Target, a DUF7674 domain-containing protein: MTIARKTMFEPLIETLPGFRPMREAFVEKWTGNAHNHFEAPGDLPEYLLLGDLARWLIDLLNAGSVEDVRSALVVVDRWLLEGDHYVQEAAMLGFIETLQNNIEDDQTRQRFFDLLGPEGQHWWKKLDRFWTKGEHLVDERKLPAEKQATWTISQVVNIPLWRAGRKRDGAEDE

Starting binder, a 76-residue minibinder: MSLTEKVEEFQEELLDKAEEYLEENGFDVQGMRKFSNKVAEEFAEEQGANPDVTLVYKSTAKKVWFHINREMQELE

Predicted starting complex, target first:
């Protein structure tokens, strides 16, 4: 079963009920303000909400609420393992990257790393190498060793597909 | 124009510029990160975006950058 964007937060609220008011405030901020208005709840910038979650879990860990943090990180692990494309990206770029950027000392970073589940630990390491060393975000567990890539500009063939299948070079010539 | 439409416009603009950047510079994570952030900041400034909306564009830039990297992993 794949975890979808519209349902990804319900298991987190069940596990960590204090997240509910955080999500409610986030929704109010982006739908209740004429200057910062998105048209629909499905358009909200949830990567930012996951950043808020990461900062909150850091506060909880510093306050000694280790089991609450662990329970939340089990949900994040499921997002990484079972999420659709959006959910996996949000967990990586919204949540894990924010943890990495907001924890200043090595001991606290190691503490968080140790509380992550297996998928969280795997992607923590991949993201760290991606941002600090420029290594590709390749899941080696899913690729034969001989296919570990170095790539060139000629291999960036799927960028136009992200634009709903249209290419500027005349693929849709009318 | 809604923020949904502005984010979509930004995403299309960033993709256009990323293609040009990659043709001129090749794929380099550090360079693409700086480039994408700069495009987001310039777009936000042109739109008169407040700091919260500027963060939305920067977050979108990270998503676009991540998508480019993941697509390369599926090449044979």
């Amino acid at each position: 079963m794949t975890i979808a964007r519209k349902t990804m937060f319900e298991p987190l609220i069940e596990t960590l009920p204090g997240f509910r008011p955080m999500r409610e405030a986030f929704v109010e901020k982006w739908t209740g303000n004429a200057h910062n208005h998105f048209e629909a709840p499905g358009d909200l910038p949830e990567y930012l909400l996951l950043g808020d979650l990461a900062r909150w879990l850091i506060d909880l860990l510093n306050a000694g609420s280790v089991e609450d943090v662990r329970s939340a990180l089990v949900v994040v692990d499921r997002w990484l393992l079972e999420g659709d494309h959006y959910v996996q990206e949000a967990a990586m770029l919204g949540f894990i990257e924010t943890l990495q950027n907001n924890i200043e000392d090595d001991q606290t970073r190691q503490r968080f790393f140790d509380l992550l589940g297996p998928e969280g630990q795997h992607w923590w390491k991949k993201l760290d190498r991606f941002w600090t060393k420029g290594e590709h975000l390749v899941d080696e567990r899913k690729l034969p060793a001989e296919k570990q890539a170095t790539w060139t500009i000629s291999q960036v063939v799927n960028i136009p597909l992200w634009r709903a299948g249209r290419k500027r070079d005349g693929a849709e010539d009318e | 124009m809604s923020l949904t439409e502005k984010v979509e416009e930004f995403q299309e603009e960033l993709l256009d510029k990323a293609e040009e950047y990659l043709e001129e510079n090749g794929f380099d994570v550090q360079g693409m990160r700086k480039f994408s952030n700069k495009v987001a900041e310039e777009f936000a400034e042109e739109q008169g975006a407040n700091p919260d909306v500027t963060l939305v564009y920067k977050s979108t830039a990270k998503k676009v950058w991540f998508h480019i990297n993941r697509e390369m992993q599926e090449l044979e």

The binder lays three helices across a broad site. Near its N-terminus it meets the target's aromatic Trp30, His37 and Phe38. Its third helix runs past target Tyr47, Leu48 and Leu93 and the acidic Glu89 and Glu97, while other contacts reach target Phe130, Trp131 and the stretch around Trp162 and Arg163.

All structures and outcomes here are computed, and none has been confirmed by experiment. Each step makes one or more swaps in the parent, the best binder so far.

## Step 1: Positions 27, 33 and 67

Is it worth swapping Phe27 to Met, Arg33 to Asn and His67 to Phe?

Result: Probably not; binding is predicted to fall. Met27 loses the contact with target His136. Asn33 still rests on target Trp131 but has no charge to pair with Glu97, and Phe67 gives up a hydrogen bond to target Glu89 and packing against Trp162. The binder also shifts, and any of these losses could contribute. The parent stays.

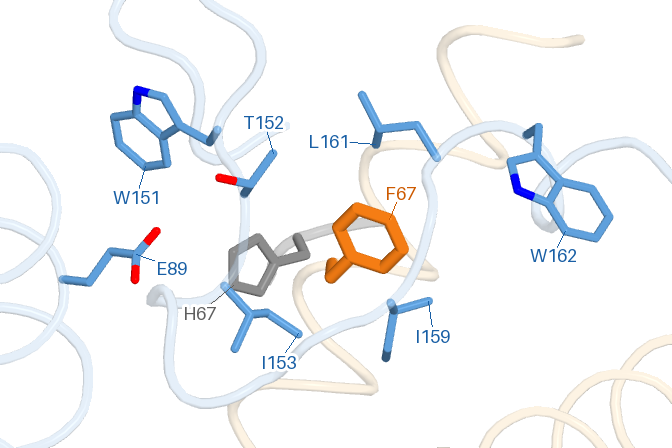
His67 to Phe near target Glu89 and Trp162, with the old side chain gray, the new one orange and target residues blue. In every panel, a dashed line is a polar contact in that particular model; the text follows the consensus of the predictions, so the two can differ.

## Step 2: Positions 3, 16 and 27

Is the variant with Leu3 to Trp, Asp16 to Glu and Phe27 to Trp predicted to be the better binder?

Result: No, it is predicted to be far worse. In the parent, Leu3 nestles against target Trp30, His37 and Phe38, Asp16 pairs with target Arg163, and Phe27 meets target His136. The variant cannot be placed reliably, so crowding by the two bulky tryptophans is only a guess. The swaps are dropped.

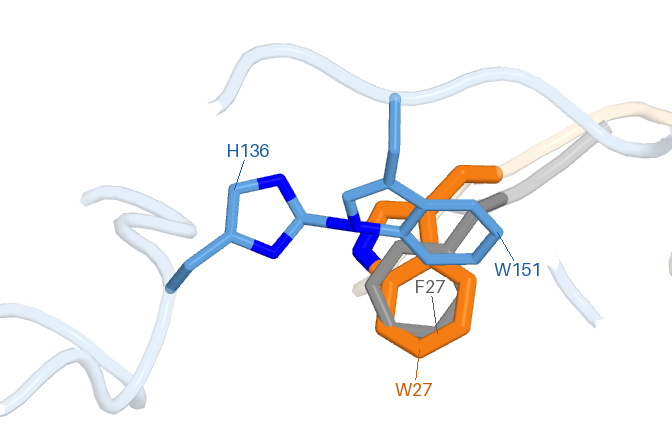
Phe27 to Trp near target His136 and Trp151, with the variant laid onto the parent's pose.

## Step 3: Position 63

Does Lys63 to Arg help or harm binding?

Result: Neither, really, according to the prediction. Arginine keeps lysine's packing against target Tyr47, and its broad charged tip allows contact with target Tyr86 and a salt bridge to Glu89. Binder Ile68 meanwhile loses target Ile159, which may offset the additions. The parent keeps lysine.

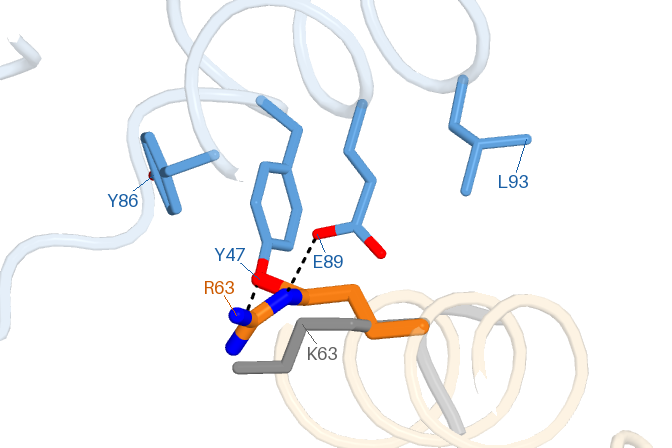
Lys63 to Arg among target Tyr47, Tyr86, Glu89 and Leu93.

## Step 4: Positions 4, 52 and 68

Are Thr4 to Met, Asp52 to Glu and Ile68 to Leu expected to enhance or reduce affinity?

Result: They are expected to reduce it sharply. The parent's Thr4 hydrogen-bonds to target Asp43, its Asp52 forms a salt bridge with target Lys29, and its Ile68 lies against target Ile159 and Trp162. Methionine lacks threonine's hydroxyl, and the other swaps alter reach or branching, but with no trustworthy model of the complex the cause stays open. The parent stands.

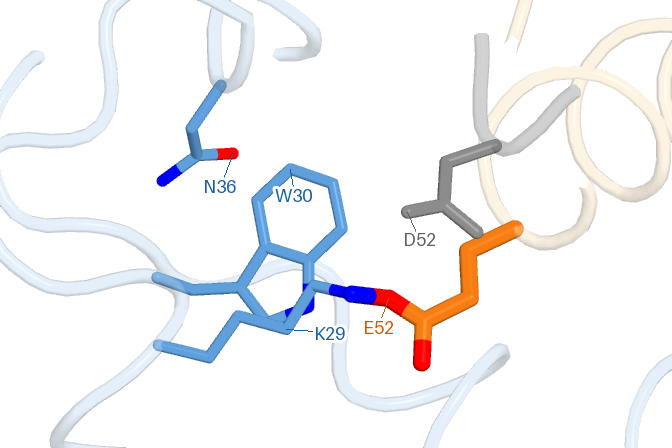
Asp52 to Glu beside target Lys29, Trp30 and Asn36.

## Step 5: Position 67

Is His67 to Asp an upgrade?

Result: No, it is predicted to be more of a sidegrade. Histidine's hydrogen bond to target Glu89 gives way to one from aspartate to target His85. The new negative charge sits close to Glu89, but binder Lys63 now pairs with that glutamate, perhaps easing the repulsion. Histidine stays.

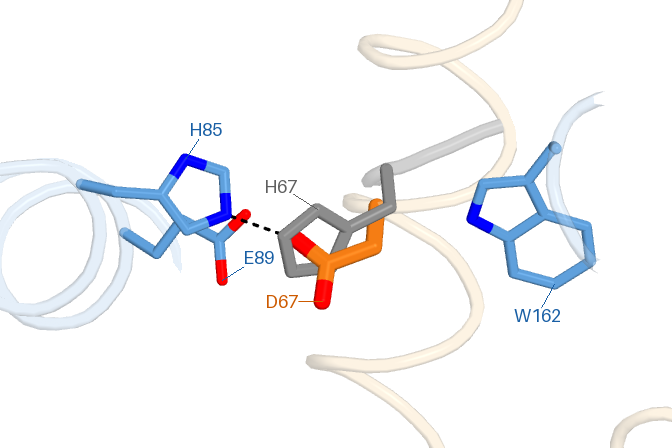
His67 to Asp with target His85, Glu89 and Trp162.

## Step 6: Positions 11, 12 and 62

If a variant with Gln11 to Ile, Glu12 to Trp and Lys62 to Phe were built, would it beat the parent?

Result: Probably not; it is predicted to fall far short. Gln11 has no lasting contact, but Glu12 pairs with target Arg163, and Lys62 bonds to both target Glu97 and the backbone of Leu93. Uncharged aromatic rings cannot replace those salt bridges. That may matter, although the variant gives no dependable pose to inspect. Nothing is kept.

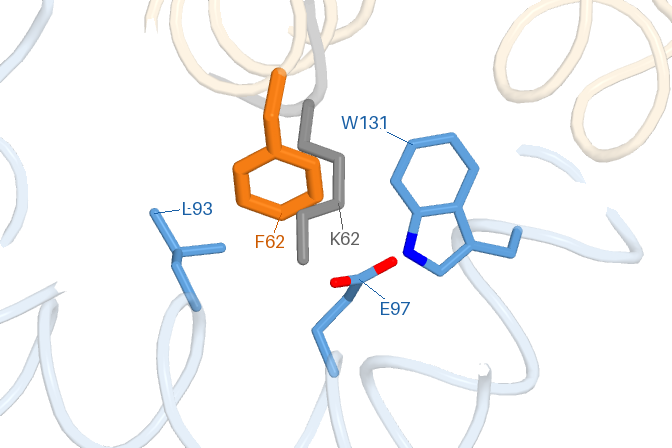
Lys62 to Phe near target Leu93, Glu97 and Trp131.

## Step 7: Position 69

Is Asn69 to Ala worth making?

Result: Probably, yes. A gain in binding is predicted. Both side chains touch target Phe130, but alanine is smaller, nonpolar and well suited to a helix. The binder resettles, bringing its Phe66, Arg70 and Gln73 against target Leu127, Leu137 and Phe130, respectively. A closer fit of the third helix may outweigh the losses, which include the salt bridge from Glu12 to target Arg163. This variant becomes the parent.

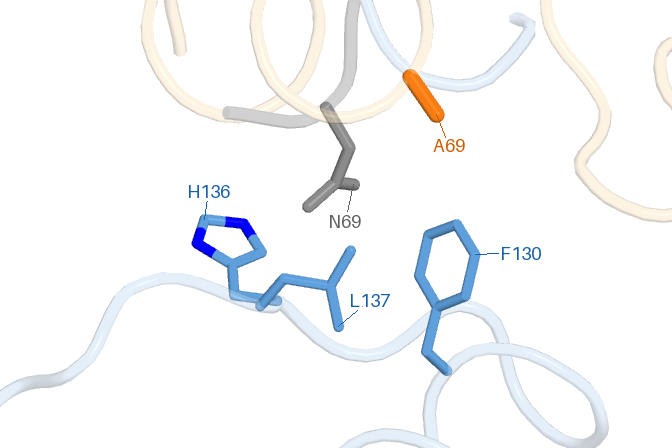
Asn69 to Ala beside target Phe130, His136 and Leu137.

## Step 8: Positions 3, 12 and 19

Are Leu3 to Glu, Glu12 to Gln and Glu19 to Gln predicted to make a better binder?

Result: No, the prediction is worse. Glu3 hydrogen-bonds to target His37 but abandons leucine's packing against Trp30 and Phe38, plausibly a poor trade on an aromatic surface. Neither glutamine holds a contact, whereas Glu19 touches target Leu161 in the parent. The binder shifts, and Thr4 loses its bond to target Asp43. The parent stays.

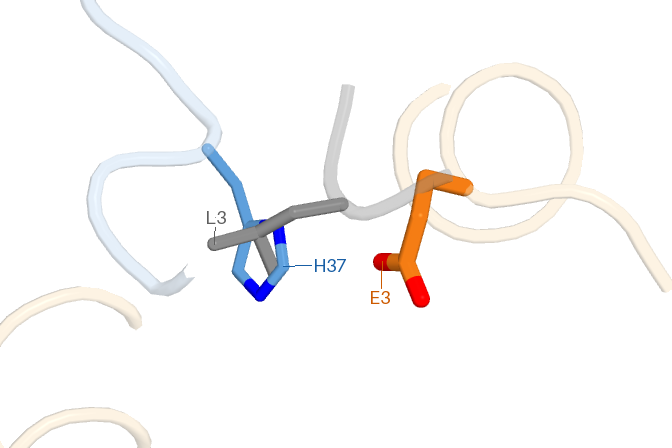
Leu3 to Glu beside target His37, with the parent laid onto the new pose.

## Step 9: Positions 19, 63 and 65

Put plainly, do Glu19 to Arg, Lys63 to Arg and Trp65 to Arg help or harm?

Result: They are predicted to help. Arg63 stays against target Tyr47 and adds a salt bridge to Glu89. Yet Arg19 loses the contact with target Leu161, and Arg65 only grazes target Trp131, where tryptophan covers both it and Phe130. The pose shifts, and the contacts do not readily explain the gain. Arg63 alone makes no difference in step 3, so it cannot simply take the credit. All three swaps carry forward.

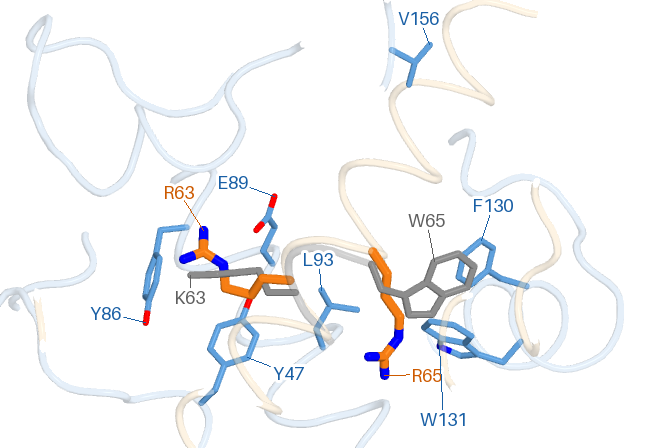
Lys63 to Arg and Trp65 to Arg with target Tyr47, Glu89, Phe130 and Trp131.

## Step 10: Positions 3, 7 and 76

Should Leu3 to Gln, Val7 to Ile and Glu76 to Leu raise or lower affinity?

Result: They are expected to lower it. Gln3 retains target His37 and Phe38 but loses Trp30 and Asn36. Ile7 meets target Phe38 as valine does, while Leu76 cannot make glutamate's hydrogen bond to target His136. The binder moves, and Arg33 parts from target Glu97. Either end of the chain could be responsible, and the swaps are dropped.

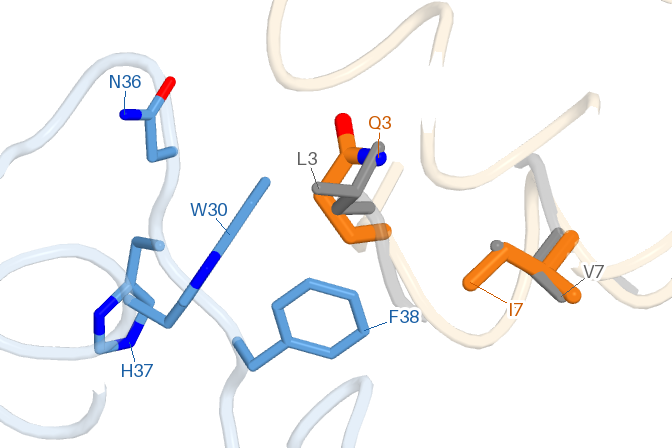
Leu3 to Gln and Val7 to Ile near target Trp30, Asn36, His37 and Phe38.

## Step 11: Positions 38, 55 and 72

Do Lys38 to Glu, Leu55 to Glu and Met72 to Glu amount to an upgrade?

Result: Yes, a predicted upgrade. Met72 has no stable partner in this parent, whereas Glu72 forms a salt bridge with target Arg166. Glu55 preserves leucine's contact with target Leu48, and position 38 stays off the interface. As the pose adjusts, Leu15 gains target Ile159 and Lys62 loses its salt bridge to target Glu97. The new charge pair is a plausible contributor, though it is not tested alone. The three glutamates join the parent.

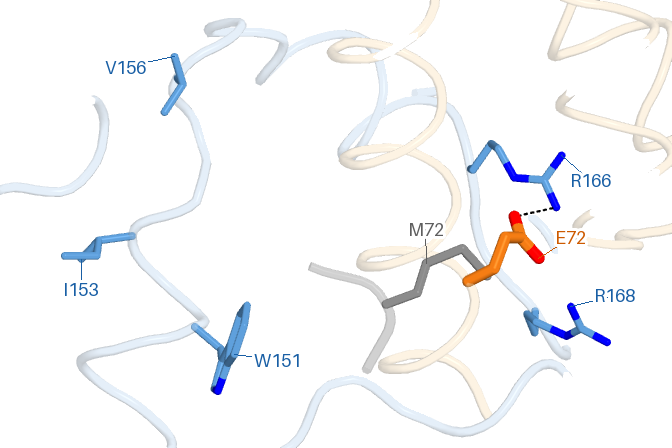
Met72 to Glu near target Trp151, Val156, Arg166 and Arg168.

## Step 12: Positions 3, 4 and 59

Would a binder built with Leu3 to Phe, Thr4 to Ser and Ser59 to Ala outdo the parent?

Result: Probably not; its predicted binding is much weaker. Phe3 reaches target Trp30 and Phe38 but misses Asn36 and His37, suggesting that shape matters here as well as hydrophobicity. Ser4 keeps a hydroxyl yet loses the hydrogen bond to target Asp43. Position 59 only skims the target either way. The parent stands.

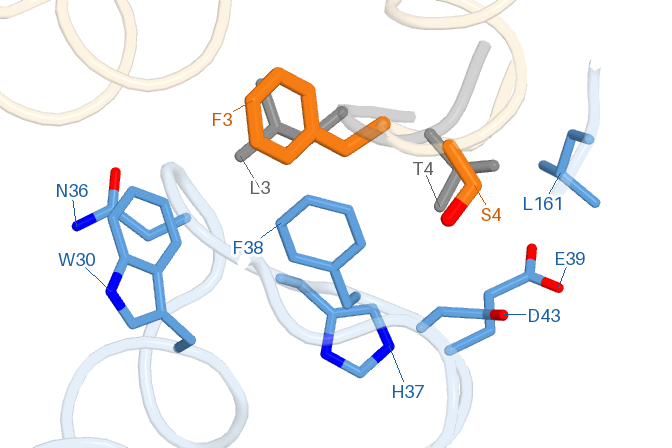
Leu3 to Phe and Thr4 to Ser with target Trp30, His37, Phe38 and Asp43.

## Step 13: Position 3

Is Leu3 to Ser worthwhile by itself?

Result: Probably not; binding is predicted to fall steeply. Serine hydrogen-bonds to the backbone of target His37 and still touches Phe38, but it no longer reaches Trp30 or Asn36. Nearby, Thr4 lets go of target Asp43 and Val7 of target Phe38. This single swap suggests that leucine's nonpolar bulk seats the start of the first helix. Leucine stays.

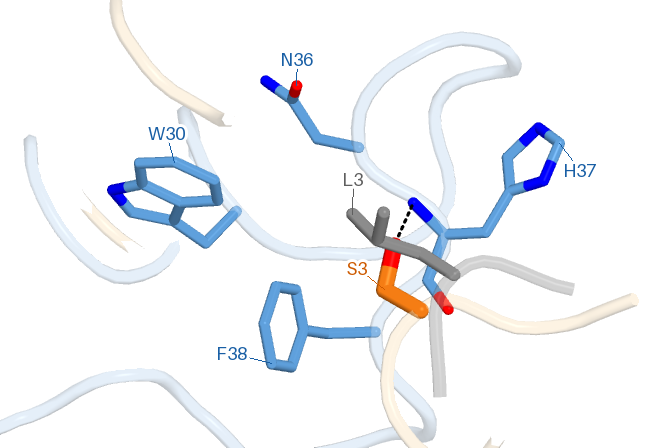
Leu3 to Ser among target Trp30, Asn36, His37 and Phe38.

## Step 14: Positions 15, 62 and 65

Is the variant with Leu15 to Val, Lys62 to Ala and Arg65 to Asn predicted to bind better?

Result: No, it is predicted to bind far worse. The shorter Val15 loses target Ile159 and Trp162. Ala62 forfeits lysine's hydrogen bond to the backbone of target Leu93 and its packing against Leu93 and Glu97. Position 65 hardly meets the target before or after, so trimming the other two seems the likelier cause, though the pose also moves. Nothing carries forward.

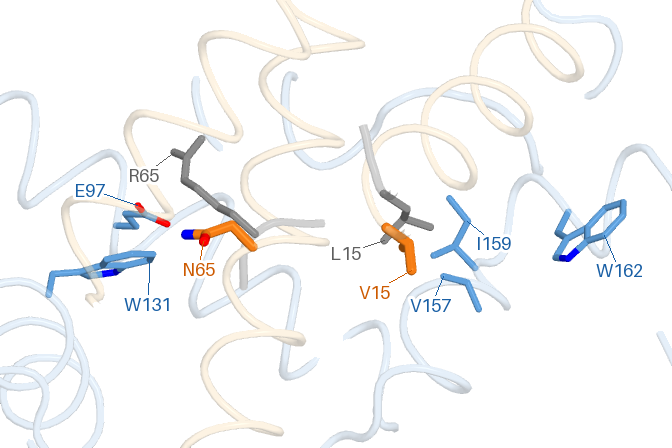
Leu15 to Val and Arg65 to Asn with target Trp131, Val157, Ile159 and Trp162.

## Step 15: Positions 33, 53 and 67

Do Arg33 to Tyr, Val53 to Glu and His67 to Asp help or harm binding?

Result: They are predicted to harm it greatly. Tyr33 keeps target Trp131 but loses the salt bridge to Glu97, and position 53 remains peripheral. Asp67 again sits near target Glu89, this time with Arg63 losing its bridge to that residue. Since Asp67 alone is tolerated in step 5, the fall may reflect the loss of Arg33, repulsion that is no longer offset, or both. The parent stays.

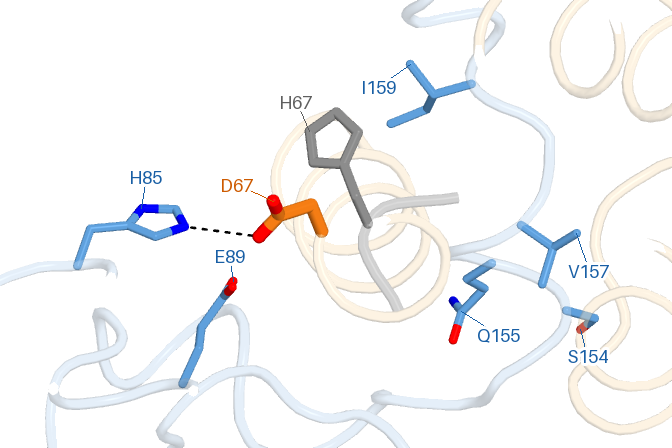
His67 to Asp near target His85, Glu89 and Val157.

## Step 16: Position 74

Is Glu74 to Ser expected to enhance or reduce affinity?

Result: It is expected to do neither. Serine gives up the salt bridge to target Arg163, and Glu71 also loses touch with that arginine, while binder Val29 gains target Phe130. The bridge may be worth little, as is common for charge pairs exposed to water. The parent keeps glutamate.

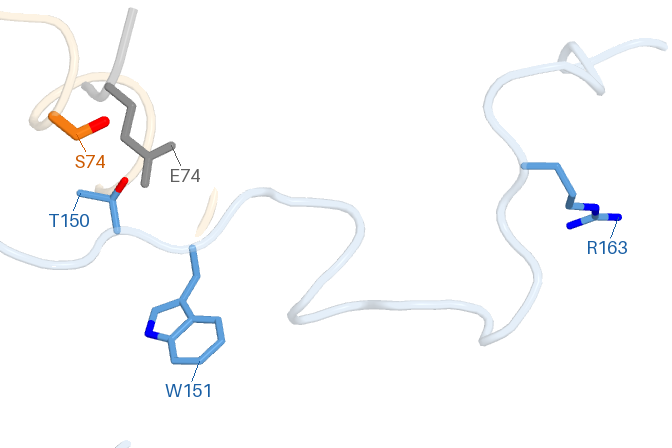
Glu74 to Ser beside target Thr150, Trp151 and Arg163.

## The resulting design

The best design comes from step 11 and is predicted to bind far better than the start. It carries Glu19 to Arg, Lys38 to Glu, Leu55 to Glu, Lys63 to Arg, Trp65 to Arg, Asn69 to Ala and Met72 to Glu.

Final binder: MSLTEKVEEFQEELLDKAREYLEENGFDVQGMRKFSNEVAEEFAEEQGANPDVTEVYKSTAKRVRFHIAREEQELE

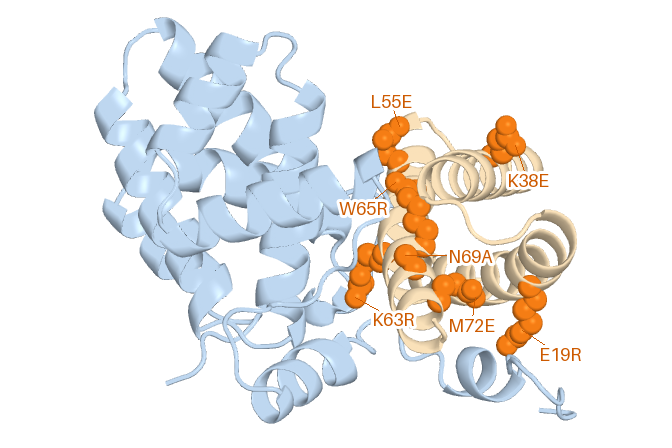
The whole final complex, with the target pale blue, the binder pale orange and side chains that differ from the start as orange spheres.

## What this target wants

The predictions favor leucine at binder position 3, against target Trp30, His37 and Phe38, and a small nonpolar alanine at 69, against target Phe130. Single swaps support both choices.

Grouped swaps give less certain support to the rest. The favored designs have threonine at 4 bonding to target Asp43, leucine at 15 against target Ile159 and Trp162, and lysine at 62 reaching the backbone of target Leu93. They also match charges: Arg33 with target Glu97, Arg63 with target Glu89, Asp52 with target Lys29, and Glu72 with target Arg166. Binder Val56 and Phe66 supply nonpolar packing but are never varied.

The predictions argue against a small polar residue at position 3, and every group that replaces this leucine also fares worse, whether with a charged, polar or aromatic side chain. They likewise disfavor shortening positions 15 and 62 together, and the combinations that remove Arg33. A salt bridge alone is no guarantee, since adding one at 63 or removing one at 74 leaves predicted binding about the same.